# Mutating a nanobody against an Activator of Hsp90 ATPase homologue

The target was an Activator of Hsp90 ATPase homologue 1/2-like C-terminal domain-containing protein from Acidimicrobiales.

Target sequence: MSTFPSTPTGRVVTTGAGARLVIERTFKASIEDVWASLTEPDRLARWYGTLVGAARPGETVMVTMTAEEDAVAEPARILACDPPHRFVVEVGVQDPPWHLSVDLVETEGVTTMTFVQTLTDDVDVSDVGPGWEFYADRLTAALSGGVMPDWDADGYLDELSPHYARQRP

Starting nanobody, numbered sequentially along the chain: QVQLQESGGGLVQPGGSLRLSCAASGDIIRFKTMGWYRQSPGKQRELVATIIRRPVRDHVYSVKGRFTISRENAKNAWYLQMNSLKPEDTGVYYCHAINRKGVESWGQGTQVTVSS

A model of the two together, with the target as the first chain:
Amino acid sequence: MSTFPSTPTGRVVTTGAGARLVIERTFKASIEDVWASLTEPDRLARWYGTLVGAARPGETVMVTMTAEEDAVAEPARILACDPPHRFVVEVGVQDPPWHLSVDLVETEGVTTMTFVQTLTDDVDVSDVGPGWEFYADRLTAALSGGVMPDWDADGYLDELSPHYARQRP
Amino acid sequence: QVQLQESGGGLVQPGGSLRLSCAASGDIIRFKTMGWYRQSPGKQRELVATIIRRPVRDHVYSVKGRFTISRENAKNAWYLQMNSLKPEDTGVYYCHAINRKGVESWGQGTQVTVSS
Repeated sequence: MSTFPSTPTGRVVTTGAGARLVIERTFKASIEDVWASLTEPDRLARWYGTLVGAARPGETVMVTMTAEEDAVAEPARILACDPPHRFVVEVGVQDPPWHLSVDLVETEGVTTMTFVQTLTDDVDVSDVGPGWEFYADRLTAALSGGVMPDWDADGYLDELSPHYARQRP
Repeated sequence: QVQLQESGGGLVQPGGSLRLSCAASGDIIRFKTMGWYRQSPGKQRELVATIIRRPVRDHVYSVKGRFTISRENAKNAWYLQMNSLKPEDTGVYYCHAINRKGVESWGQGTQVTVSS
């Protein structure tokens, strides 16, 4: 029986090009099922939020993260979309916008998702890391039909902040 | 209970700026809400600006566009940048926080006076 939060899988990878938050997760689901959960409005609504717009490269969609109180719609500009394997988005109205990517690979009915956020100087990884682990756990629950984690009651911030604080670039 | 200490208040001329700081005795990452209230003479305490913590993004709200709230986890502090100050901004400014269990903490207040 798993409980929340899951053991964190995220790490900070630093190269000459800068720092990135990398989170890898596996799902006992086909790549098509995981891709649908990441990209189709009805599927996204189960765990992430609402999506309005055409999700094609060069287009901007509006995303509201409805698991969060008082969430507002934010623009997500699609930089790349290669179904069912990869998408890249820039999110938000801030400068620079957040740069996020997802890659999927399936082997024998198990899909591995690699989530990457580019870390700019204004982003504290201890702020975003626990949150992305939370959403990854919500995705797992949506794919399995399981119980959704609760951000506060399951203690995501307190449980996962030490992991990410140790990795600050 | 976490203790909050304001600083940065004082006397300023109309059109001037002040930066208020709220220092917390514990980790501010544990707060759900961090904010600033003010109490003008003869009025009730009112919200000025707030940060509501969310899993990925803060929700940031300020009643006036000339006021900006921000936080620094490493310093256990949050701030109110007040620009283009007017005499009606005169009052006692309090920092305020709510933890994830709904428990409120308040500072003692710092006086801001905008001279006419």

Every effect reported here comes from assessing a predicted interface, so structures and outcomes alike are computed rather than measured.

## 1. V56L

V56L, in CDR2, outperformed the starting design in silico by a wide margin and became the parent for the next mutant. Valine had sat in a largely hydrophobic pocket formed by target M65, W98, G131, W132 and Y135. Leucine kept those contacts, reached target V128 and hydrogen-bonded through its backbone to target E68. The neighboring binder residues also gained contacts, P55 with target Y135 and R57 with target E68. The longer side chain probably filled the pocket better.

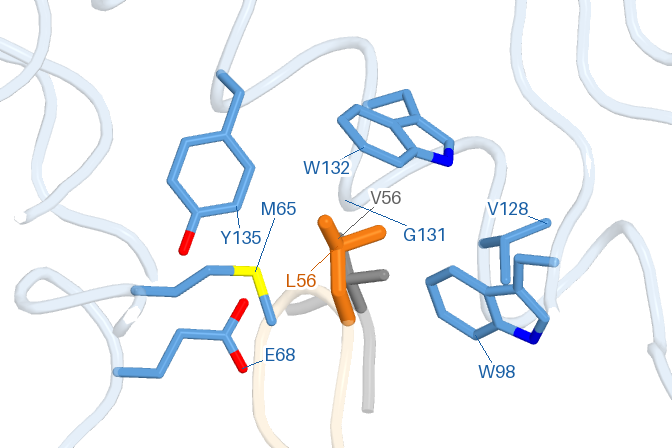
V56L beside target W98, V128, W132 and Y135, with the old side chain gray, the new one orange and target residues blue. Dashes in these pictures mark polar contacts in a single prediction; the description keeps to bonds found in a majority of the models.

## 2. R54G

The CDR2 mutant R54G outperformed the parent in silico and replaced it. Arginine had lain against target E68 and E69, forming a salt bridge and a backbone hydrogen bond with the latter, whereas glycine only grazed target E68 and W151. Elsewhere, binder H59 engaged target D70 and binder I29 met target S126, although binder R53 and R57 let go of target L157 and Q94, respectively. Removing bulk may have let the loop settle in a way worth more than the salt bridge.

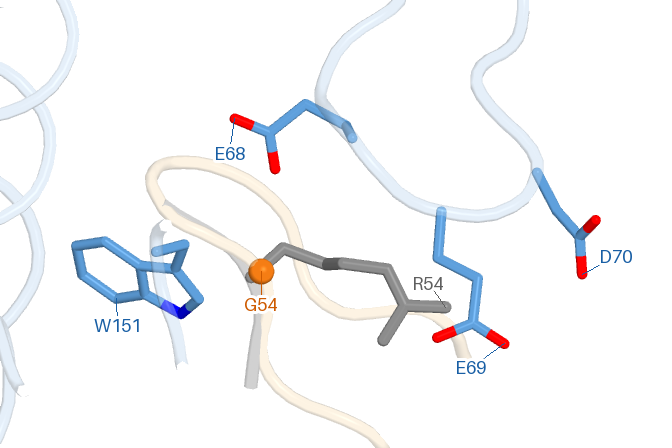
R54G with target E68, E69, D70 and W151.

## 3. R53T

With R53T, also in CDR2, the nanobody underperformed in silico. Arginine had formed a salt bridge with target D127, while the short, neutral threonine made no lasting contact. Binder R100 also switched its salt bridge from target D158 to D152. The lost pairing with target D127 was the likeliest cost, and arginine stayed.

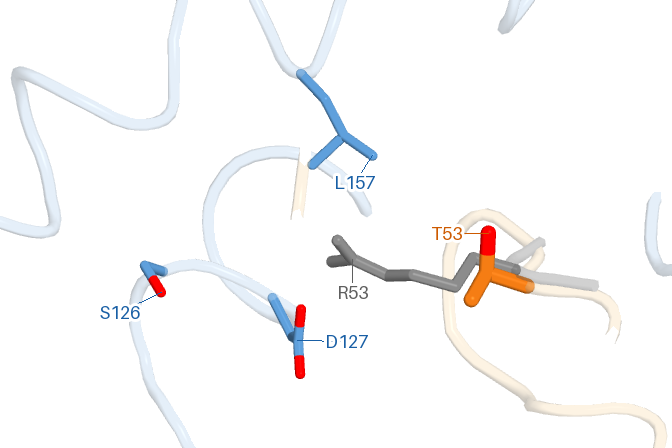
R53T with target S126, D127 and L157.

## 4. R100Q

R100Q, in CDR3, outperformed the parent in silico and was carried forward. Arginine had rested on target G155 and paired with target D158. Glutamine instead hydrogen-bonded to target D152 and the backbone of target W151, Y156 and L157, while nestling against D152, G155 and L157. An amide can both donate and accept hydrogen bonds, which plausibly suited this stretch of main chain. Target D158 still had a partner, since binder R30 took over the salt bridge.

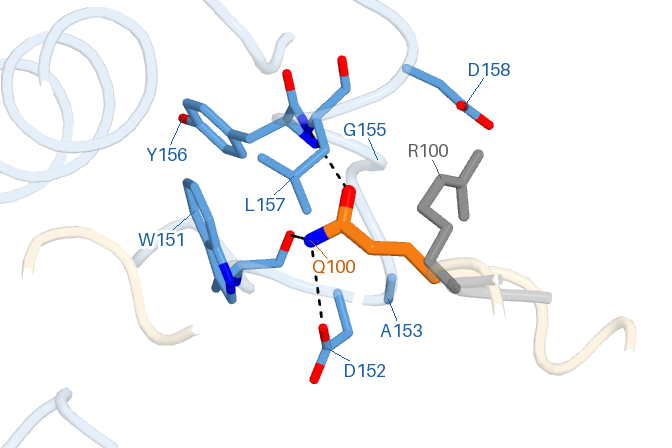
R100Q with target W151, D152 and G155 through D158.

## 5. R30N

In CDR1, R30N performed on a par with the parent in silico and was not kept. Arginine had touched target P162 and held target D158 by a salt bridge and a hydrogen bond to its backbone. Asparagine hydrogen-bonded to D158 and leaned on target L157, suggesting that the charge was dispensable.

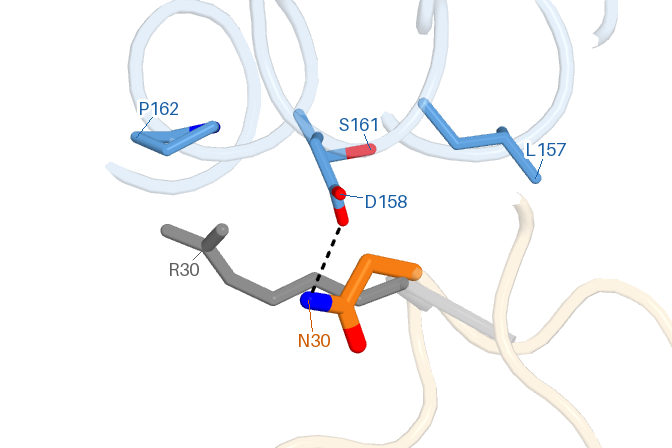
R30N with target L157, D158, S161 and P162.

## 6. Q100K

Q100K underperformed in silico, leaving glutamine in place. Lysine merely lay against target D158 and made none of the amide's hydrogen bonds, while binder R30 and I52 also lost contacts. Like arginine before it, this long cation seemed a poor match for the target backbone around Y156.

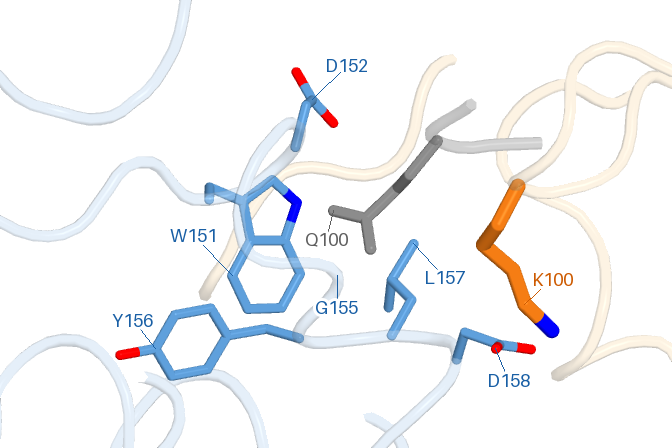
Q100K with target W151, D152 and G155 through D158.

## 7. K32R

The CDR1 mutation K32R made no appreciable difference in silico, so lysine remained. Arginine preserved the salt bridge to target D152, added one to target E69 and touched target W151, while binder R30 lost its hydrogen bond to the target D158 backbone. The added contacts brought no net benefit, and either cation apparently served D152.

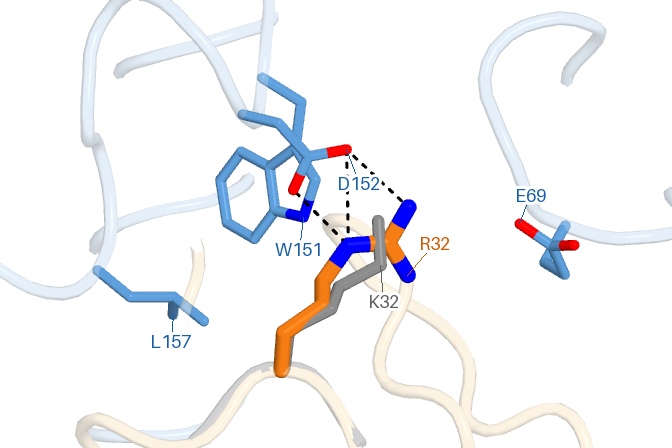
K32R with target E69, W151, D152 and L157.

## 8. R53F

The R53F mutant underperformed in silico and was set aside. Phenylalanine kept the contact that arginine had by now regained with target L157, but lost the salt bridge to target D127 and a backbone hydrogen bond to target W151. Taken with threonine, this suggested that the position needed a charge able to reach D127, for which bulk was no substitute.

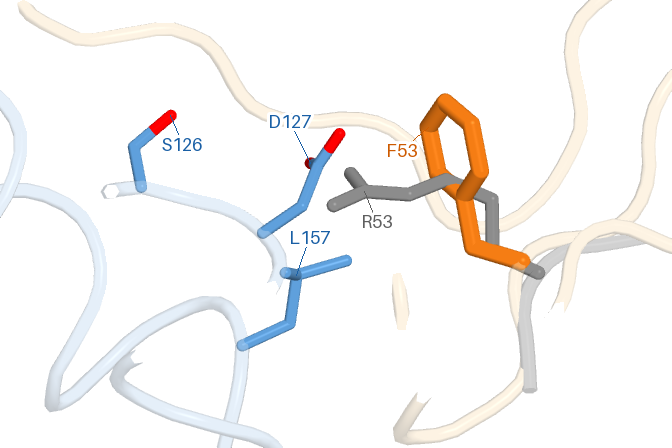
R53F with target S126, D127 and L157.

## 9. R30K

R30K matched the parent in silico without displacing it. Lysine retained both the salt bridge to target D158 and the contact with target P162. The hydrogen bond to the D158 backbone disappeared, at no evident cost.

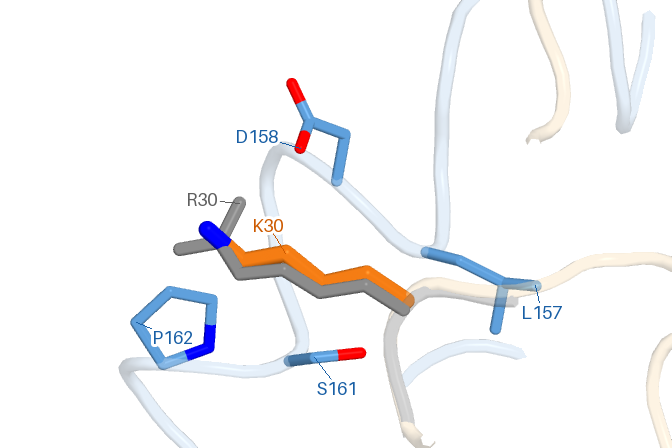
R30K with target L157, D158, S161 and P162.

## 10. L56S

L56S underperformed the parent in silico and was dropped. Serine touched target M65 and W98, kept the backbone hydrogen bond to target E68 and added another bond to that residue, but no longer reached target V128, G131, W132 or Y135. A small polar group presumably left the hydrophobic pocket underfilled.

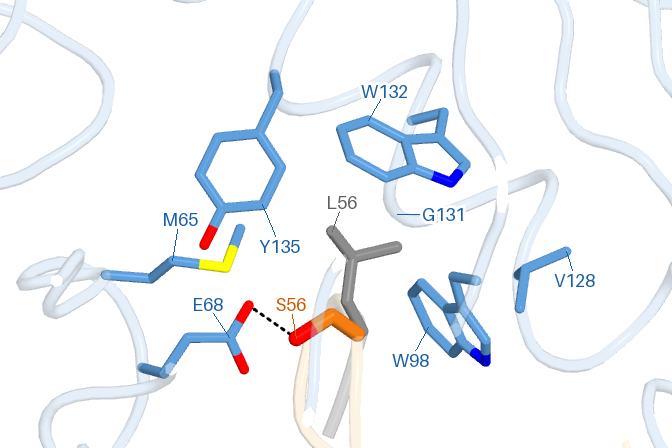
L56S with target M65, E68, W98, V128, W132 and Y135.

## 11. P55N

Placing asparagine in CDR2 with P55N gave a mutant that underperformed in silico. Proline had fitted against target E68, G131, F134, Y135 and W151. Asparagine gained hydrogen bonds to target E68 and Y135 but lost G131 and W151. The polar bonds apparently could not replace a rigid, nonpolar ring among aromatic side chains, and proline was retained.

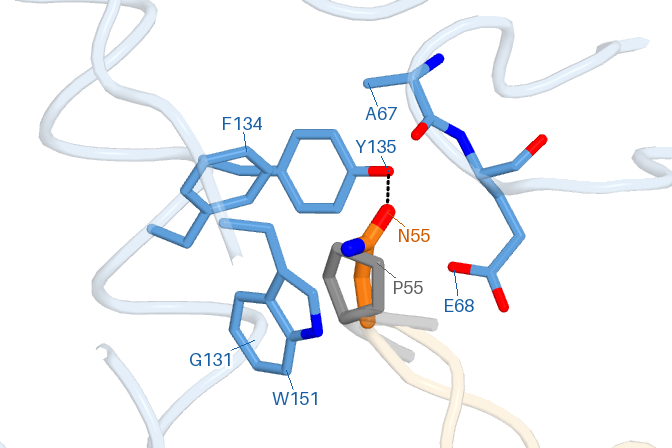
P55N with target E68, G131, F134, Y135 and W151.

## 12. R30T

R30T came out level with the parent in silico and was not adopted. Threonine gave up arginine's salt bridge and only brushed target L157, D158 and S161. With asparagine and lysine equally neutral in effect, this position seemed to contribute little despite its contacts.

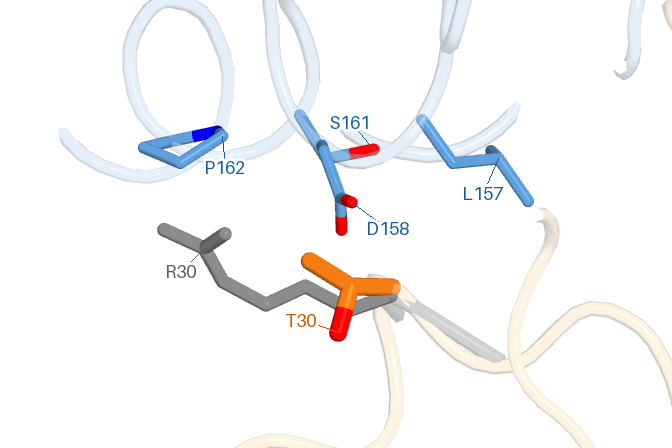
R30T with target L157, D158, S161 and P162.

## 13. L56P

L56P underperformed severely in silico, and leucine stayed. Proline touched target M65, W98, G131 and W132 but fell short of V128 and Y135. The backbone hydrogen bonds from binder positions 56 and 57 to target E68 both vanished. Proline lacks an amide hydrogen and restricts the main chain, so it probably disturbed the loop as well as filling the pocket poorly.

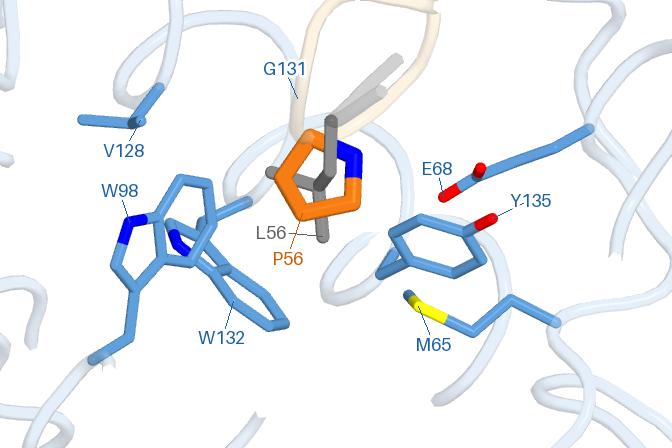
L56P with target M65, E68, W98, V128, W132 and Y135.

## 14. G54A

In silico, G54A was essentially indistinguishable from the parent, which kept its glycine. The new methyl group rested on target E68, which glycine had only skimmed, and binder L56 picked up target M65. The earlier gain over arginine therefore probably reflected small size more than glycine's particular flexibility.

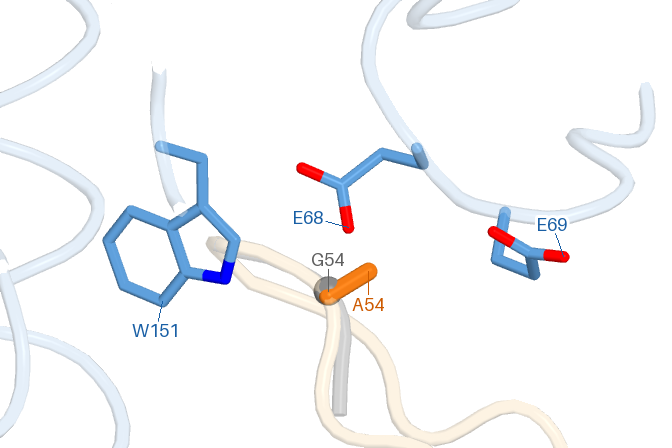
G54A with target E68, E69 and W151.

## 15. P55K

The P55K mutant underperformed in silico and went no further. Lysine formed a salt bridge with target E69 and hydrogen bonds with target A67 and E68, but lost proline's contacts with target G131 and Y135. Binder R53 and R57 lost backbone hydrogen bonds too. As with asparagine, new polar interactions seemed a poor trade for the ring's fit.

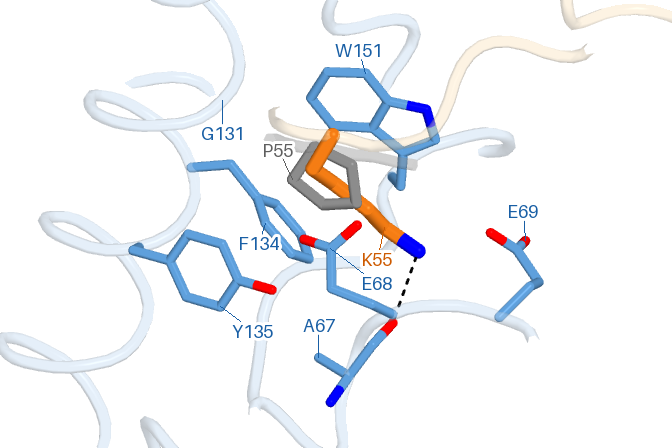
P55K with target A67, E68, E69, F134, Y135 and W151.

## 16. L56K

L56K underperformed in silico and was not retained. Lysine paired with target E74 and lay along target M65, E68 and W98, abandoning V128, G131, W132 and Y135. Binder R57 also lost its hold on target W98 and its backbone bond to target E68. The charged tip presumably sought an acid instead of burying itself in the pocket.

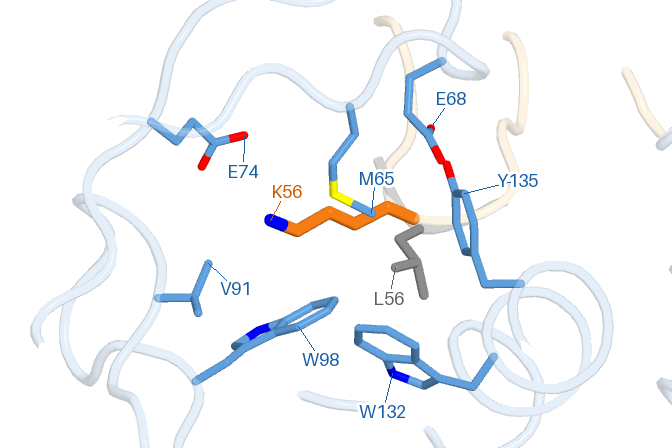
L56K with target M65, E68, E74, W98, W132 and Y135.

## What the predictions favor

The best design was V56L+R54G+R100Q, which far outperformed the starting nanobody in silico and had a confidently predicted interface.

Final sequence: QVQLQESGGGLVQPGGSLRLSCAASGDIIRFKTMGWYRQSPGKQRELVATIIRGPLRDHVYSVKGRFTISRENAKNAWYLQMNSLKPEDTGVYYCHAINQKGVESWGQGTQVTVSS

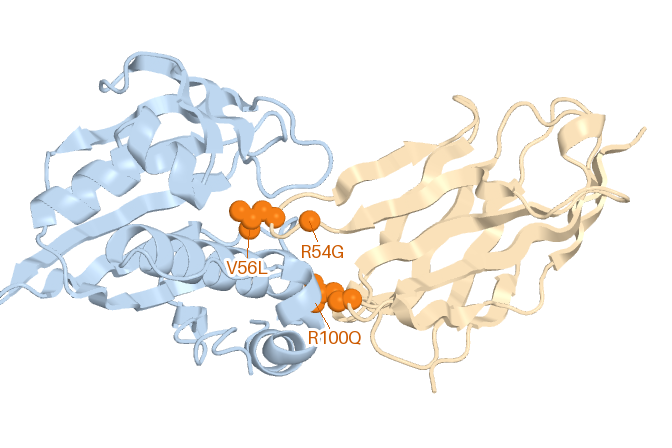
The final complex, with the target pale blue, the nanobody pale orange and the mutated side chains as orange spheres.

The predictions favor an interface centered on CDR2. Binder position 56 wants a hydrophobic side chain with leucine's reach into the pocket lined by target W98, V128, W132 and Y135. Beside it, they favor proline at 55 against target F134, Y135 and W151, a small residue at 54, and arginine at 53 for target D127. In CDR3, glutamine at 100 suits target D152 and the nearby backbone better than either cation tried.

At the edges, lysine or arginine served equally at binder position 32, and position 30 tolerated every substitution tested. Binder R57 paired with target E74, and framework R71 and N73 engaged target D127, but these were never mutated, so their importance is untested.

The changes to avoid are proline at 56, polar or charged residues at 55 or 56, and loss of the charge at 53. Although the site is rich in acids, extra salt bridges did not by themselves improve predicted binding, and they were no replacement for a close fit against its aromatic residues.